# Mutating a minibinder against a Streptomyces ketosteroid isomerase family protein

Our target is a ketosteroid isomerase family protein from an unclassified Streptomyces. The site is a mostly helical surface, bordered by loops and strands, with both polar and hydrophobic side chains.

Here is the target: MATNPKYHDIGRSFVQQYYALLNGDAHARKSLANFYTADTSLMTFEGQQFVGQRKITERFETLDLRSQHTLTEIDTQPTQEGGVLVVVLGQVKTDDDPPQTFNQTFVLKPSGESFYVQHDIFRIALQS

And here is the starting minibinder, 64 residues long: QNAYRPYTEEEKERVIEIFEEMFKSGQYKNFSEEDIRALLKAFVKQGLMTEEEAEKLFKKLYGQ

Here is the predicted structure of the unmutated complex.
């Protein structure tokens, strides 16, 4: 299986686009759903699973619009199927609350010349 | 130490170049014109481009 030689550029550009939209207004956040497939994309958010675009969109609608995410590190790896594994370490801050560290992992899978989010795992670090 | 380092000019250019390639390849076929405006506005907020650059890019993508 061939790997995609542009995995680094693709992964980094994707997360910049993703978090730009996530930090935007309600319309921008809702448009994130366009990166997920109707019935096969998987999101695990704090241990709860959401399958498919509709369920994943519902989760975006429950996010606090006052939250802002900043990225600390972005790691990328190519997958054997021409996709991209992306691991993000960052901080999320809501209003004047102390920031919380988060980790998010994406697997981008090719579909023709495009990519979609096949896997998405998000977790807040709760240790002090 | 710092939560996130600033982009270099080369990094900013590369992010935008990849975005344009994705647009040409049909990556955003399900994004409305309004969705793309929101994305470019978000890029400006993040410091990846200026408002003038965002407007020029939008016109380029949608044919003037």
């Amino acid at each position: 299986m061939a790997t995609n030689p542009k995995y680094h550029d693709i992964g980094r550009s994707f997360v910049q686009q993703y978090y730009a939209l996530l930090n935007g207004d309600a319309h921008a956040r809702k448009s994130l759903a366009n990166f997920y497939t109707a019935d096969t994309s998987l999101m695990t958010f704090e241990g709860q699973q959401f399958v498919g675009q509709r369920k994943i969109t519902e989760r975006f609608e429950t996010l606090d619009l006052r939250s802002q995410h900043t990225l600390t590190e972005i790691d990328t790896q190519p997958t054997q199927e021409g996709g991209v594994l992306v691991v993000v370490l960052g901080q999320v801050k809501t209003d004047d609350d102390p920031p919380q560290t988060f980790n998010q992992t994406f697997v981008l899978k090719p579909s023709g010349e495009s990519f979609y989010v096949q896997h998405d795992i998000f977790r807040i670090a709760l240790q002090s | 130490q710092n939560a996130y380092r600033p982009y270099t000019e080369e990094e900013k250019e590369r992010v935008i170049e990849i975005f344009e390639e994705m647009f040409k390849s049909g990556q955003y076929k399900n994004f409305s014109e309004e969705d793309i405006r929101a994305l470019l506005k978000a890029f400006v907020k993040q410091g990846l481009m200026t408002e003038e650059e965002a407007e020029k890019l939008f016109k380029k993508l949608y044919g003037q």

Every structure and effect I describe comes from computation, with nothing measured in the laboratory. Each candidate mutates the running best binder, initially this starting design.

1. We begin with tyrosine in place of Val15, which sits in the binder's first helix against target Ser13 and Gln16. Predicted affinity increases, and this becomes the running best. The ring lies against both residues and also reaches target Arg12, so it may help by covering more surface.

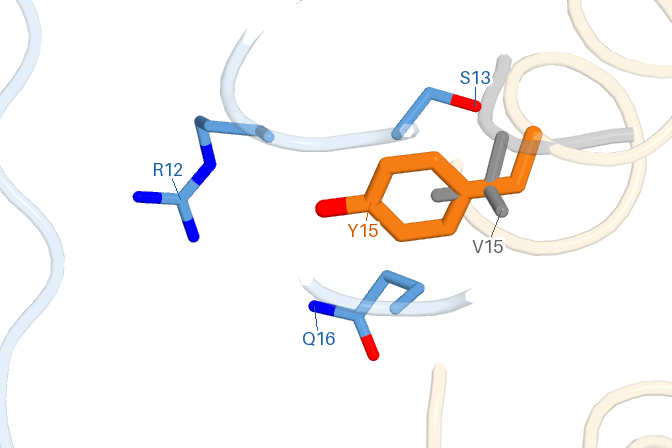
Tyrosine (orange) in place of binder Val15 (gray), with target Arg12, Ser13 and Gln16 (blue). In every panel, a dashed line is a polar contact in that particular model; the discussion ignores those that don't recur across predictions.

2. Next come valine in place of Ile18, which touches target Asp9 and Ser13, and tryptophan in place of Phe31, a loop residue against target Leu21, Ser31, Asn34 and Phe35. The pair comes out ahead in the prediction, and both carry forward. Valine keeps the same partners, and tryptophan keeps all but Ser31. The broader ring plausibly suits that partly hydrophobic patch, but we cannot credit either mutation alone.

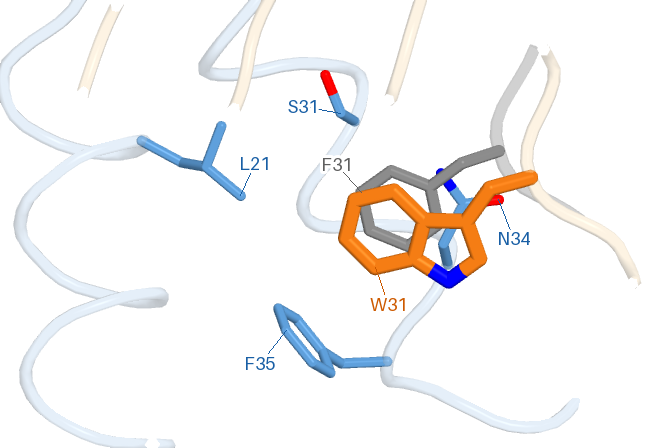
Tryptophan in place of binder Phe31, with target Leu21, Ser31, Asn34 and Phe35.

3. Now take glutamate in place of Trp31, the ring resting on target Leu21, Asn34 and Phe35. This is predicted to destabilize the complex greatly. Glutamate hydrogen-bonds to target Ser31 and Asn34 but leaves Leu21 and Phe35, suggesting that polar bonds cannot repay the lost hydrophobic contact.

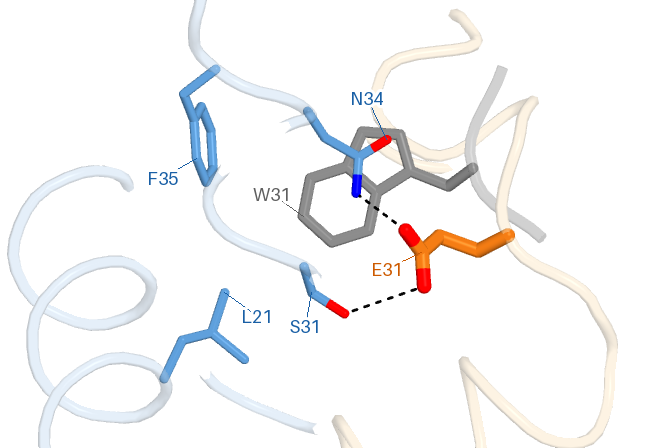
Glutamate in place of binder Trp31, with target Leu21, Ser31, Asn34 and Phe35.

4. This candidate puts valine back in place of Tyr15, which hydrogen-bonds to target Arg12 and touches Ser13 and Gln16. The reversal is predicted to be neutral, and tyrosine stays. Valine still contacts Ser13 and Gln16, while binder Tyr7 picks up a bond to Arg12. That may compensate, and it makes tyrosine's earlier advantage look dependent on context.

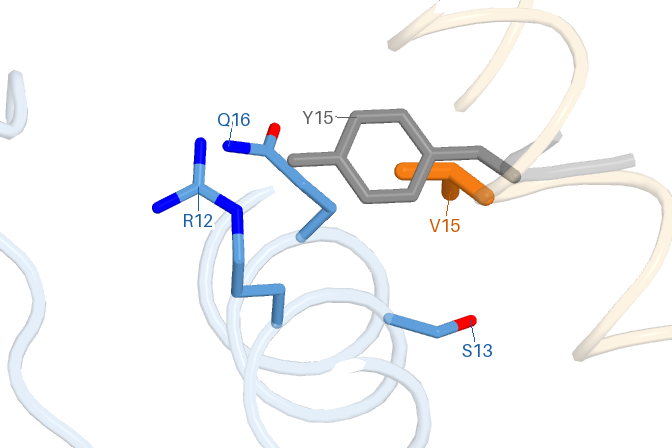
Valine in place of binder Tyr15, with target Arg12, Ser13 and Gln16.

5. Here we have glutamine in place of Tyr7, a loop residue bonded to target Gln16, and leucine in place of Phe19, which grazes target Ser13 and Gln17 from the first helix. Predicted affinity is about level, so neither is kept. Glutamine finds no lasting partner, while leucine settles against Gln17. Both could be harmless, or their effects could cancel.

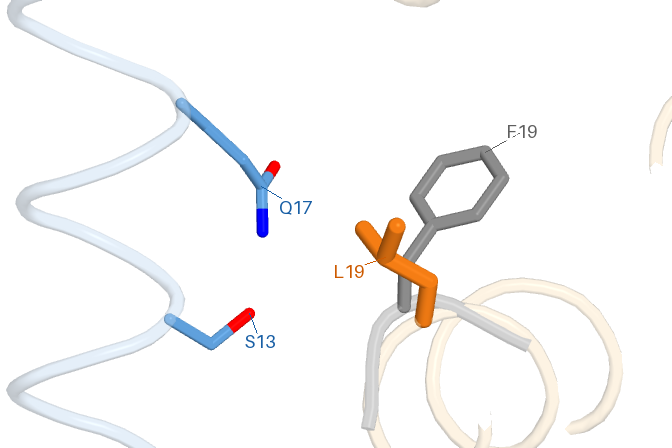
Leucine in place of binder Phe19, with target Ser13 and Gln17.

6. In the second helix, consider leucine in place of Asp35, which hydrogen-bonds to target His27 and Asn34 and touches Ser31. The candidate comes out far behind in the prediction. No reliable binding arrangement emerges, so I can only infer that leucine's inability to make those bonds matters.

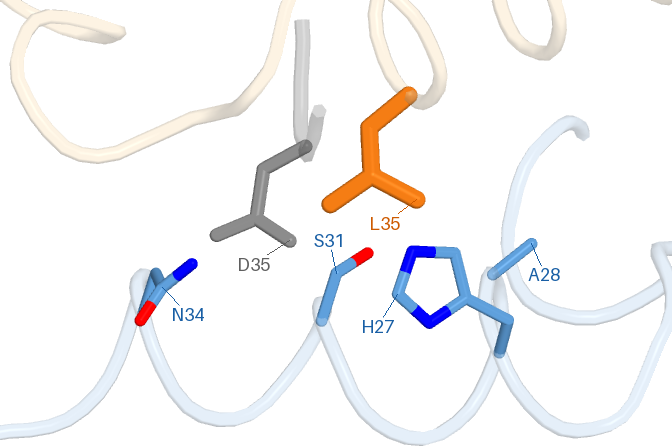
Leucine in place of binder Asp35, with target His27, Ala28, Ser31 and Asn34.

7. What about threonine in place of Phe19, the ring that skims target Ser13 and Gln17? Predicted affinity decreases sharply. Threonine still grazes Gln17, so its direct contacts explain little. Since leucine is tolerated in candidate 5, a sizeable hydrophobic residue here may support the binder's own fold.

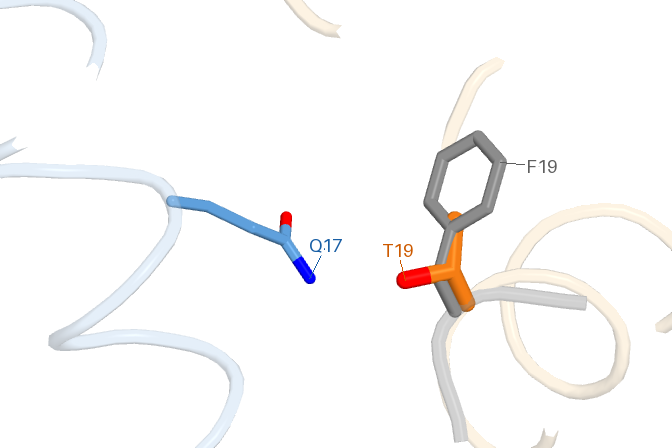
Threonine in place of binder Phe19, with target Gln17.

8. Next is methionine in place of Asp35, the hydrogen-bond partner of target His27 and Asn34. The mutation is predicted to be deleterious. Methionine only brushes target Ser31 and Asn34, and a salt bridge from binder Lys41 to target Asp25 disappears. A flexible nonpolar chain apparently cannot stand in for the carboxylate.

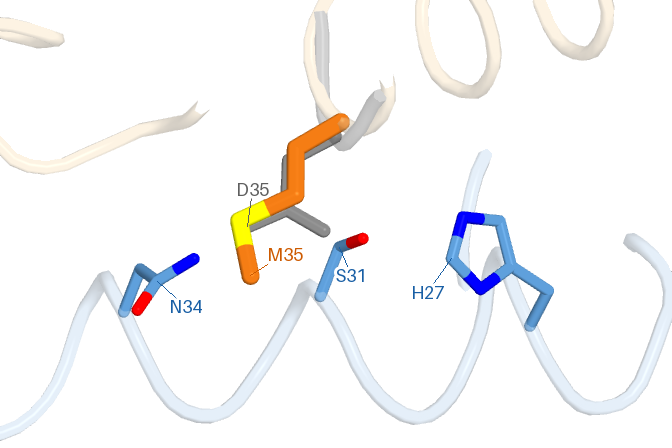
Methionine in place of binder Asp35, with target His27, Ser31 and Asn34.

9. Between the helices, we have tyrosine in place of Gln27, which lies along target Ser114 and Phe115 and hydrogen-bonds to both. This is predicted to diminish binding. Tyrosine preserves the packing and the backbone bond to Ser114, but loses the bond to the backbone of Phe115. Glutamine's amide probably supplies a geometry that the ring cannot match.

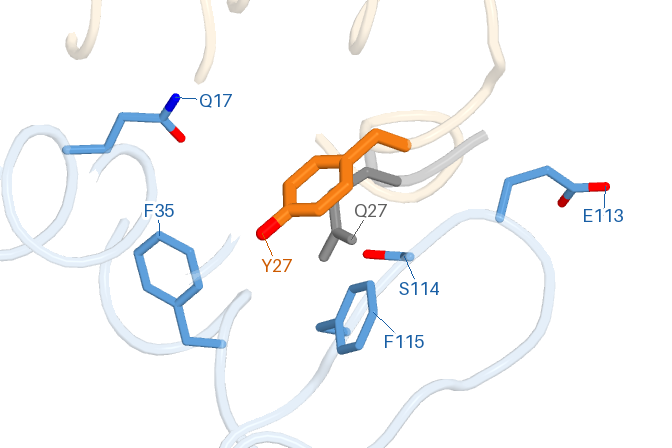
Tyrosine in place of binder Gln27, with target Glu113, Ser114 and Phe115.

10. Late in the second helix comes methionine in place of Gln46, which leans on target Ala20. The prediction is essentially a tie, and glutamine stays. Methionine leans on the same alanine, suggesting that this contact has little need for an amide.

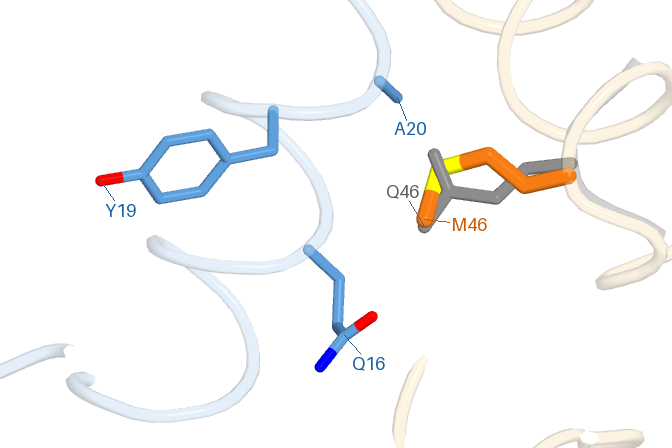
Methionine in place of binder Gln46, with target Gln16, Tyr19 and Ala20.

11. One helical turn earlier, take lysine in place of Ala42, which nestles against target Ala20 and Leu21. This is predicted to be strongly deleterious. The binder can no longer be placed with confidence. My inference is that a long, charged chain does not fit the close hydrophobic space that a methyl group occupies.

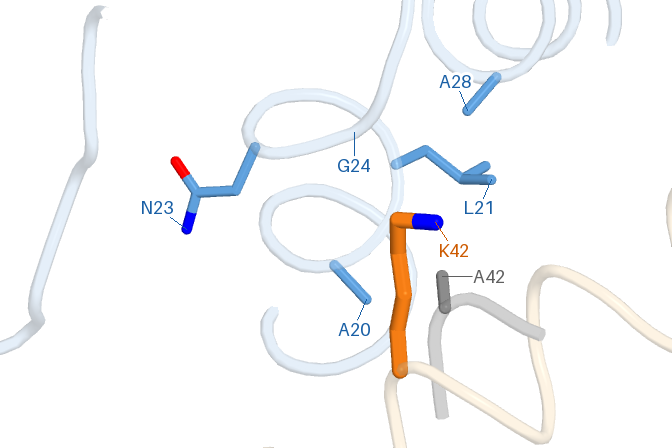
Lysine in place of binder Ala42, with target Ala20, Leu21 and their neighbors.

12. Near the binder's amino terminus, we have tryptophan in place of Tyr4, which touches target Leu71. Predicted affinity hardly moves, and the running best stands. The larger ring adds target Thr70, while binder Tyr7 loses its bond to target Gln16. Extra contact on this possibly mobile loop seems to buy little.

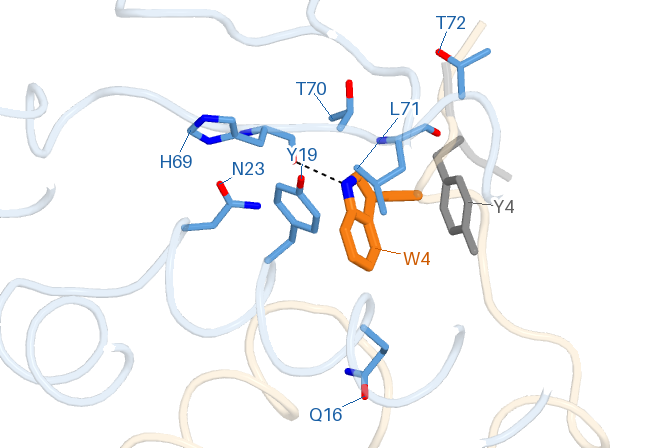
Tryptophan in place of binder Tyr4, with target Thr70, Leu71 and surrounding residues.

13. Now consider leucine in place of Trp31, which covers target Leu21, Asn34 and Phe35. It comes out behind in the prediction. Leucine touches target Ser31 and Asn34 but, like glutamate, misses Leu21 and Phe35. Hydrophobicity alone therefore seems insufficient without the reach of an aromatic ring.

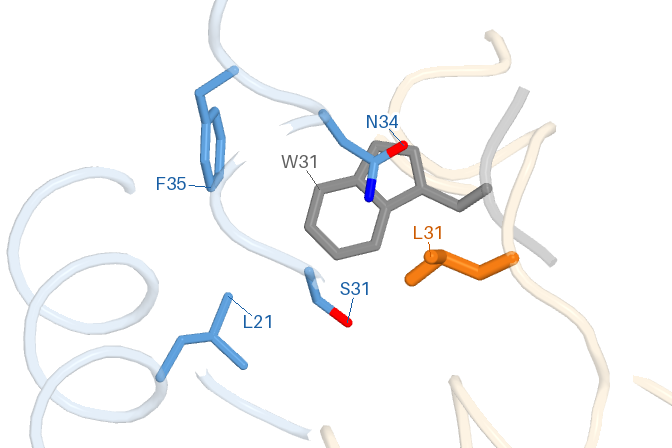
Leucine in place of binder Trp31, with target Leu21, Ser31, Asn34 and Phe35.

14. This candidate has leucine in place of Tyr7, which both rests on and hydrogen-bonds to target Gln16. The mutation is predicted to be neutral and is not adopted. Leucine scarcely reaches Gln16, so that interaction looks dispensable, consistent with candidate 5.

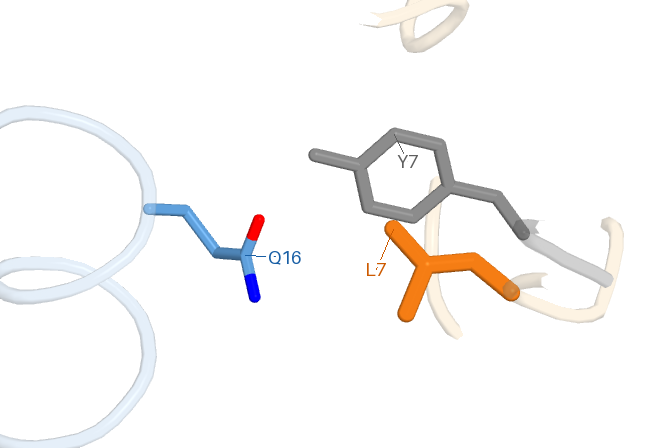
Leucine in place of binder Tyr7, with target Gln16.

15. Then comes isoleucine in place of Asp35, beside target His27, Ser31 and Asn34. We see a large decrease in predicted affinity. Isoleucine retains only the Ser31 contact, with both hydrogen bonds gone. As with leucine and methionine, the likely problem is a nonpolar group facing polar partners.

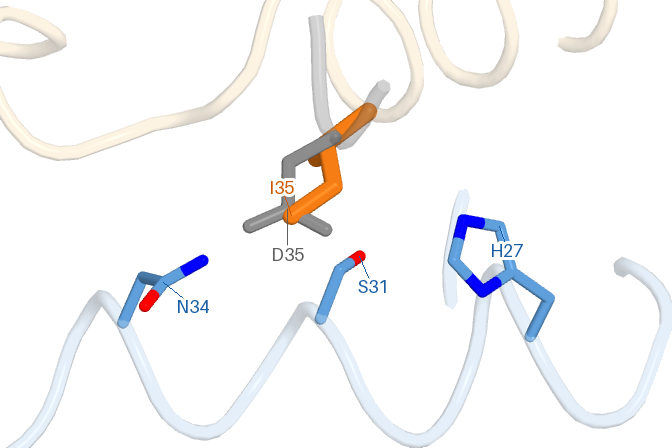
Isoleucine in place of binder Asp35, with target His27, Ser31 and Asn34.

16. Two mutations arrive together: aspartate in place of Phe19, lightly touching target Ser13 and Gln17, and histidine in place of Asp35, bonded to target His27 and Asn34. They are predicted to destabilize the complex severely. The binder shifts on the target, and its new aspartate has no stable partner there. Histidine bonds to Asn34 and touches target Ser31 and Phe35, but misses His27. Either mutation, or both, could be responsible.

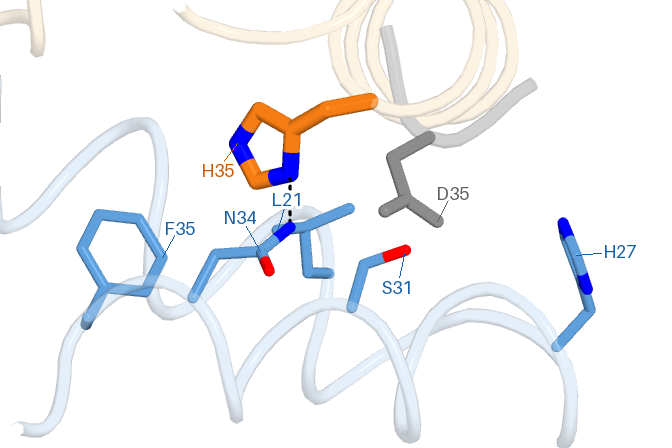
Histidine in place of binder Asp35, with target His27, Ser31, Asn34 and Phe35.

17. At the end of the first helix, take alanine in place of Ser25, which only just reaches target Glu113 and Ser114. This is predicted to boost binding and becomes the running best. Alanine sits against Glu113. Closer packing may contribute, as may alanine's greater preference for a helix.

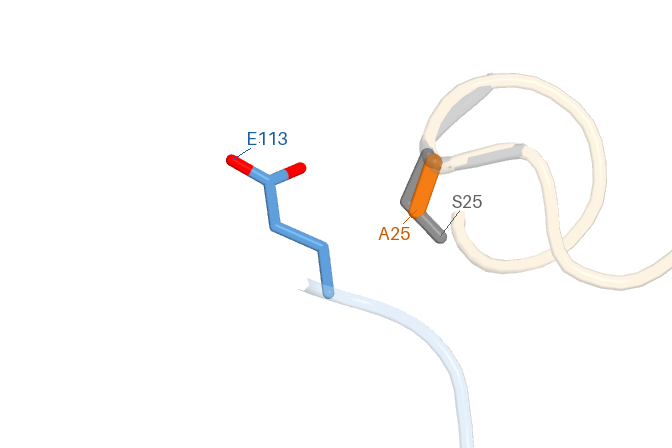
Alanine in place of binder Ser25, with target Glu113.

18. In the adjoining loop, we have phenylalanine in place of Tyr28, which hydrogen-bonds to target Gln17. The candidate comes out about even in the prediction, so tyrosine remains. Without its hydroxyl, the ring merely grazes Gln17, suggesting that this bond adds little overall.

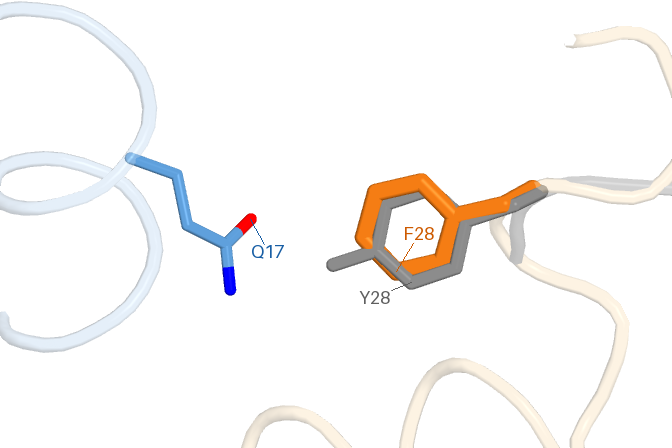
Phenylalanine in place of binder Tyr28, with target Gln17.

19. Back in the first helix, consider alanine in place of Glu21, which makes marginal contact with target Lys6. Predicted affinity is essentially unchanged, and glutamate is retained. Alanine has no persistent target contact, so the loose pairing of charges probably contributes little.

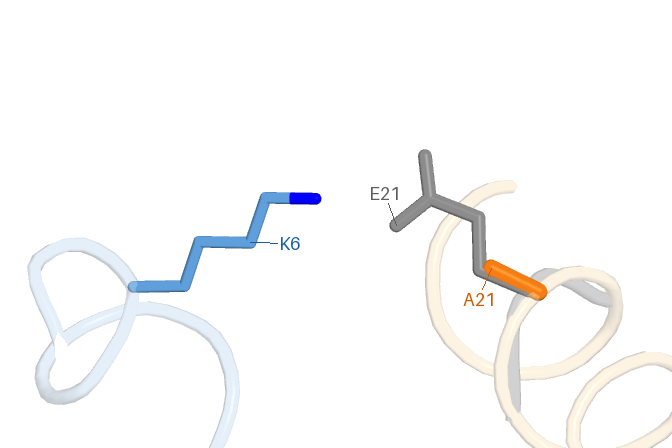
Alanine in place of binder Glu21, with target Lys6.

The best design overall is candidate 17: QNAYRPYTEEEKERYIEVFEEMFKAGQYKNWSEEDIRALLKAFVKQGLMTEEEAEKLFKKLYGQ

It carries tyrosine in place of Val15, valine in place of Ile18, alanine in place of Ser25 and tryptophan in place of Phe31. It comes out far ahead of the start in the prediction, with a confidently modelled interface.

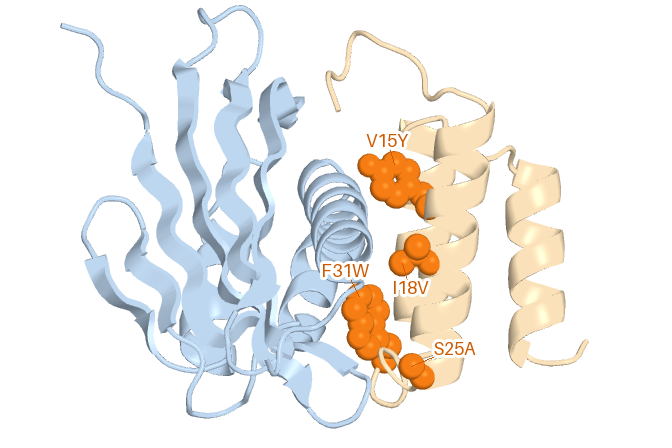
The final complex, with the target pale blue, the binder pale orange and the side chains that differ from the start as orange spheres.

So what does this target want? The predictions favor a large aromatic at binder position 31, reaching target Leu21 and Phe35, and aspartate at binder position 35, bonding to target His27 and Asn34. They also favor binder Gln27 against the backbone of target Phe115, and small alanines at binder positions 42 and 25, facing target Ala20 and Glu113 respectively. Binder Tyr15 and Val18 belong to the favored combination, though their individual value is less certain, and binder positions 4, 7, 21, 28 and 46 tolerate the mutations tried.

The predictions argue against a nonpolar replacement for binder Asp35, a nonaromatic residue at position 31, tyrosine at 27 or a long charged chain at 42. They also favor keeping binder position 19 large and hydrophobic, even though it hardly meets the target.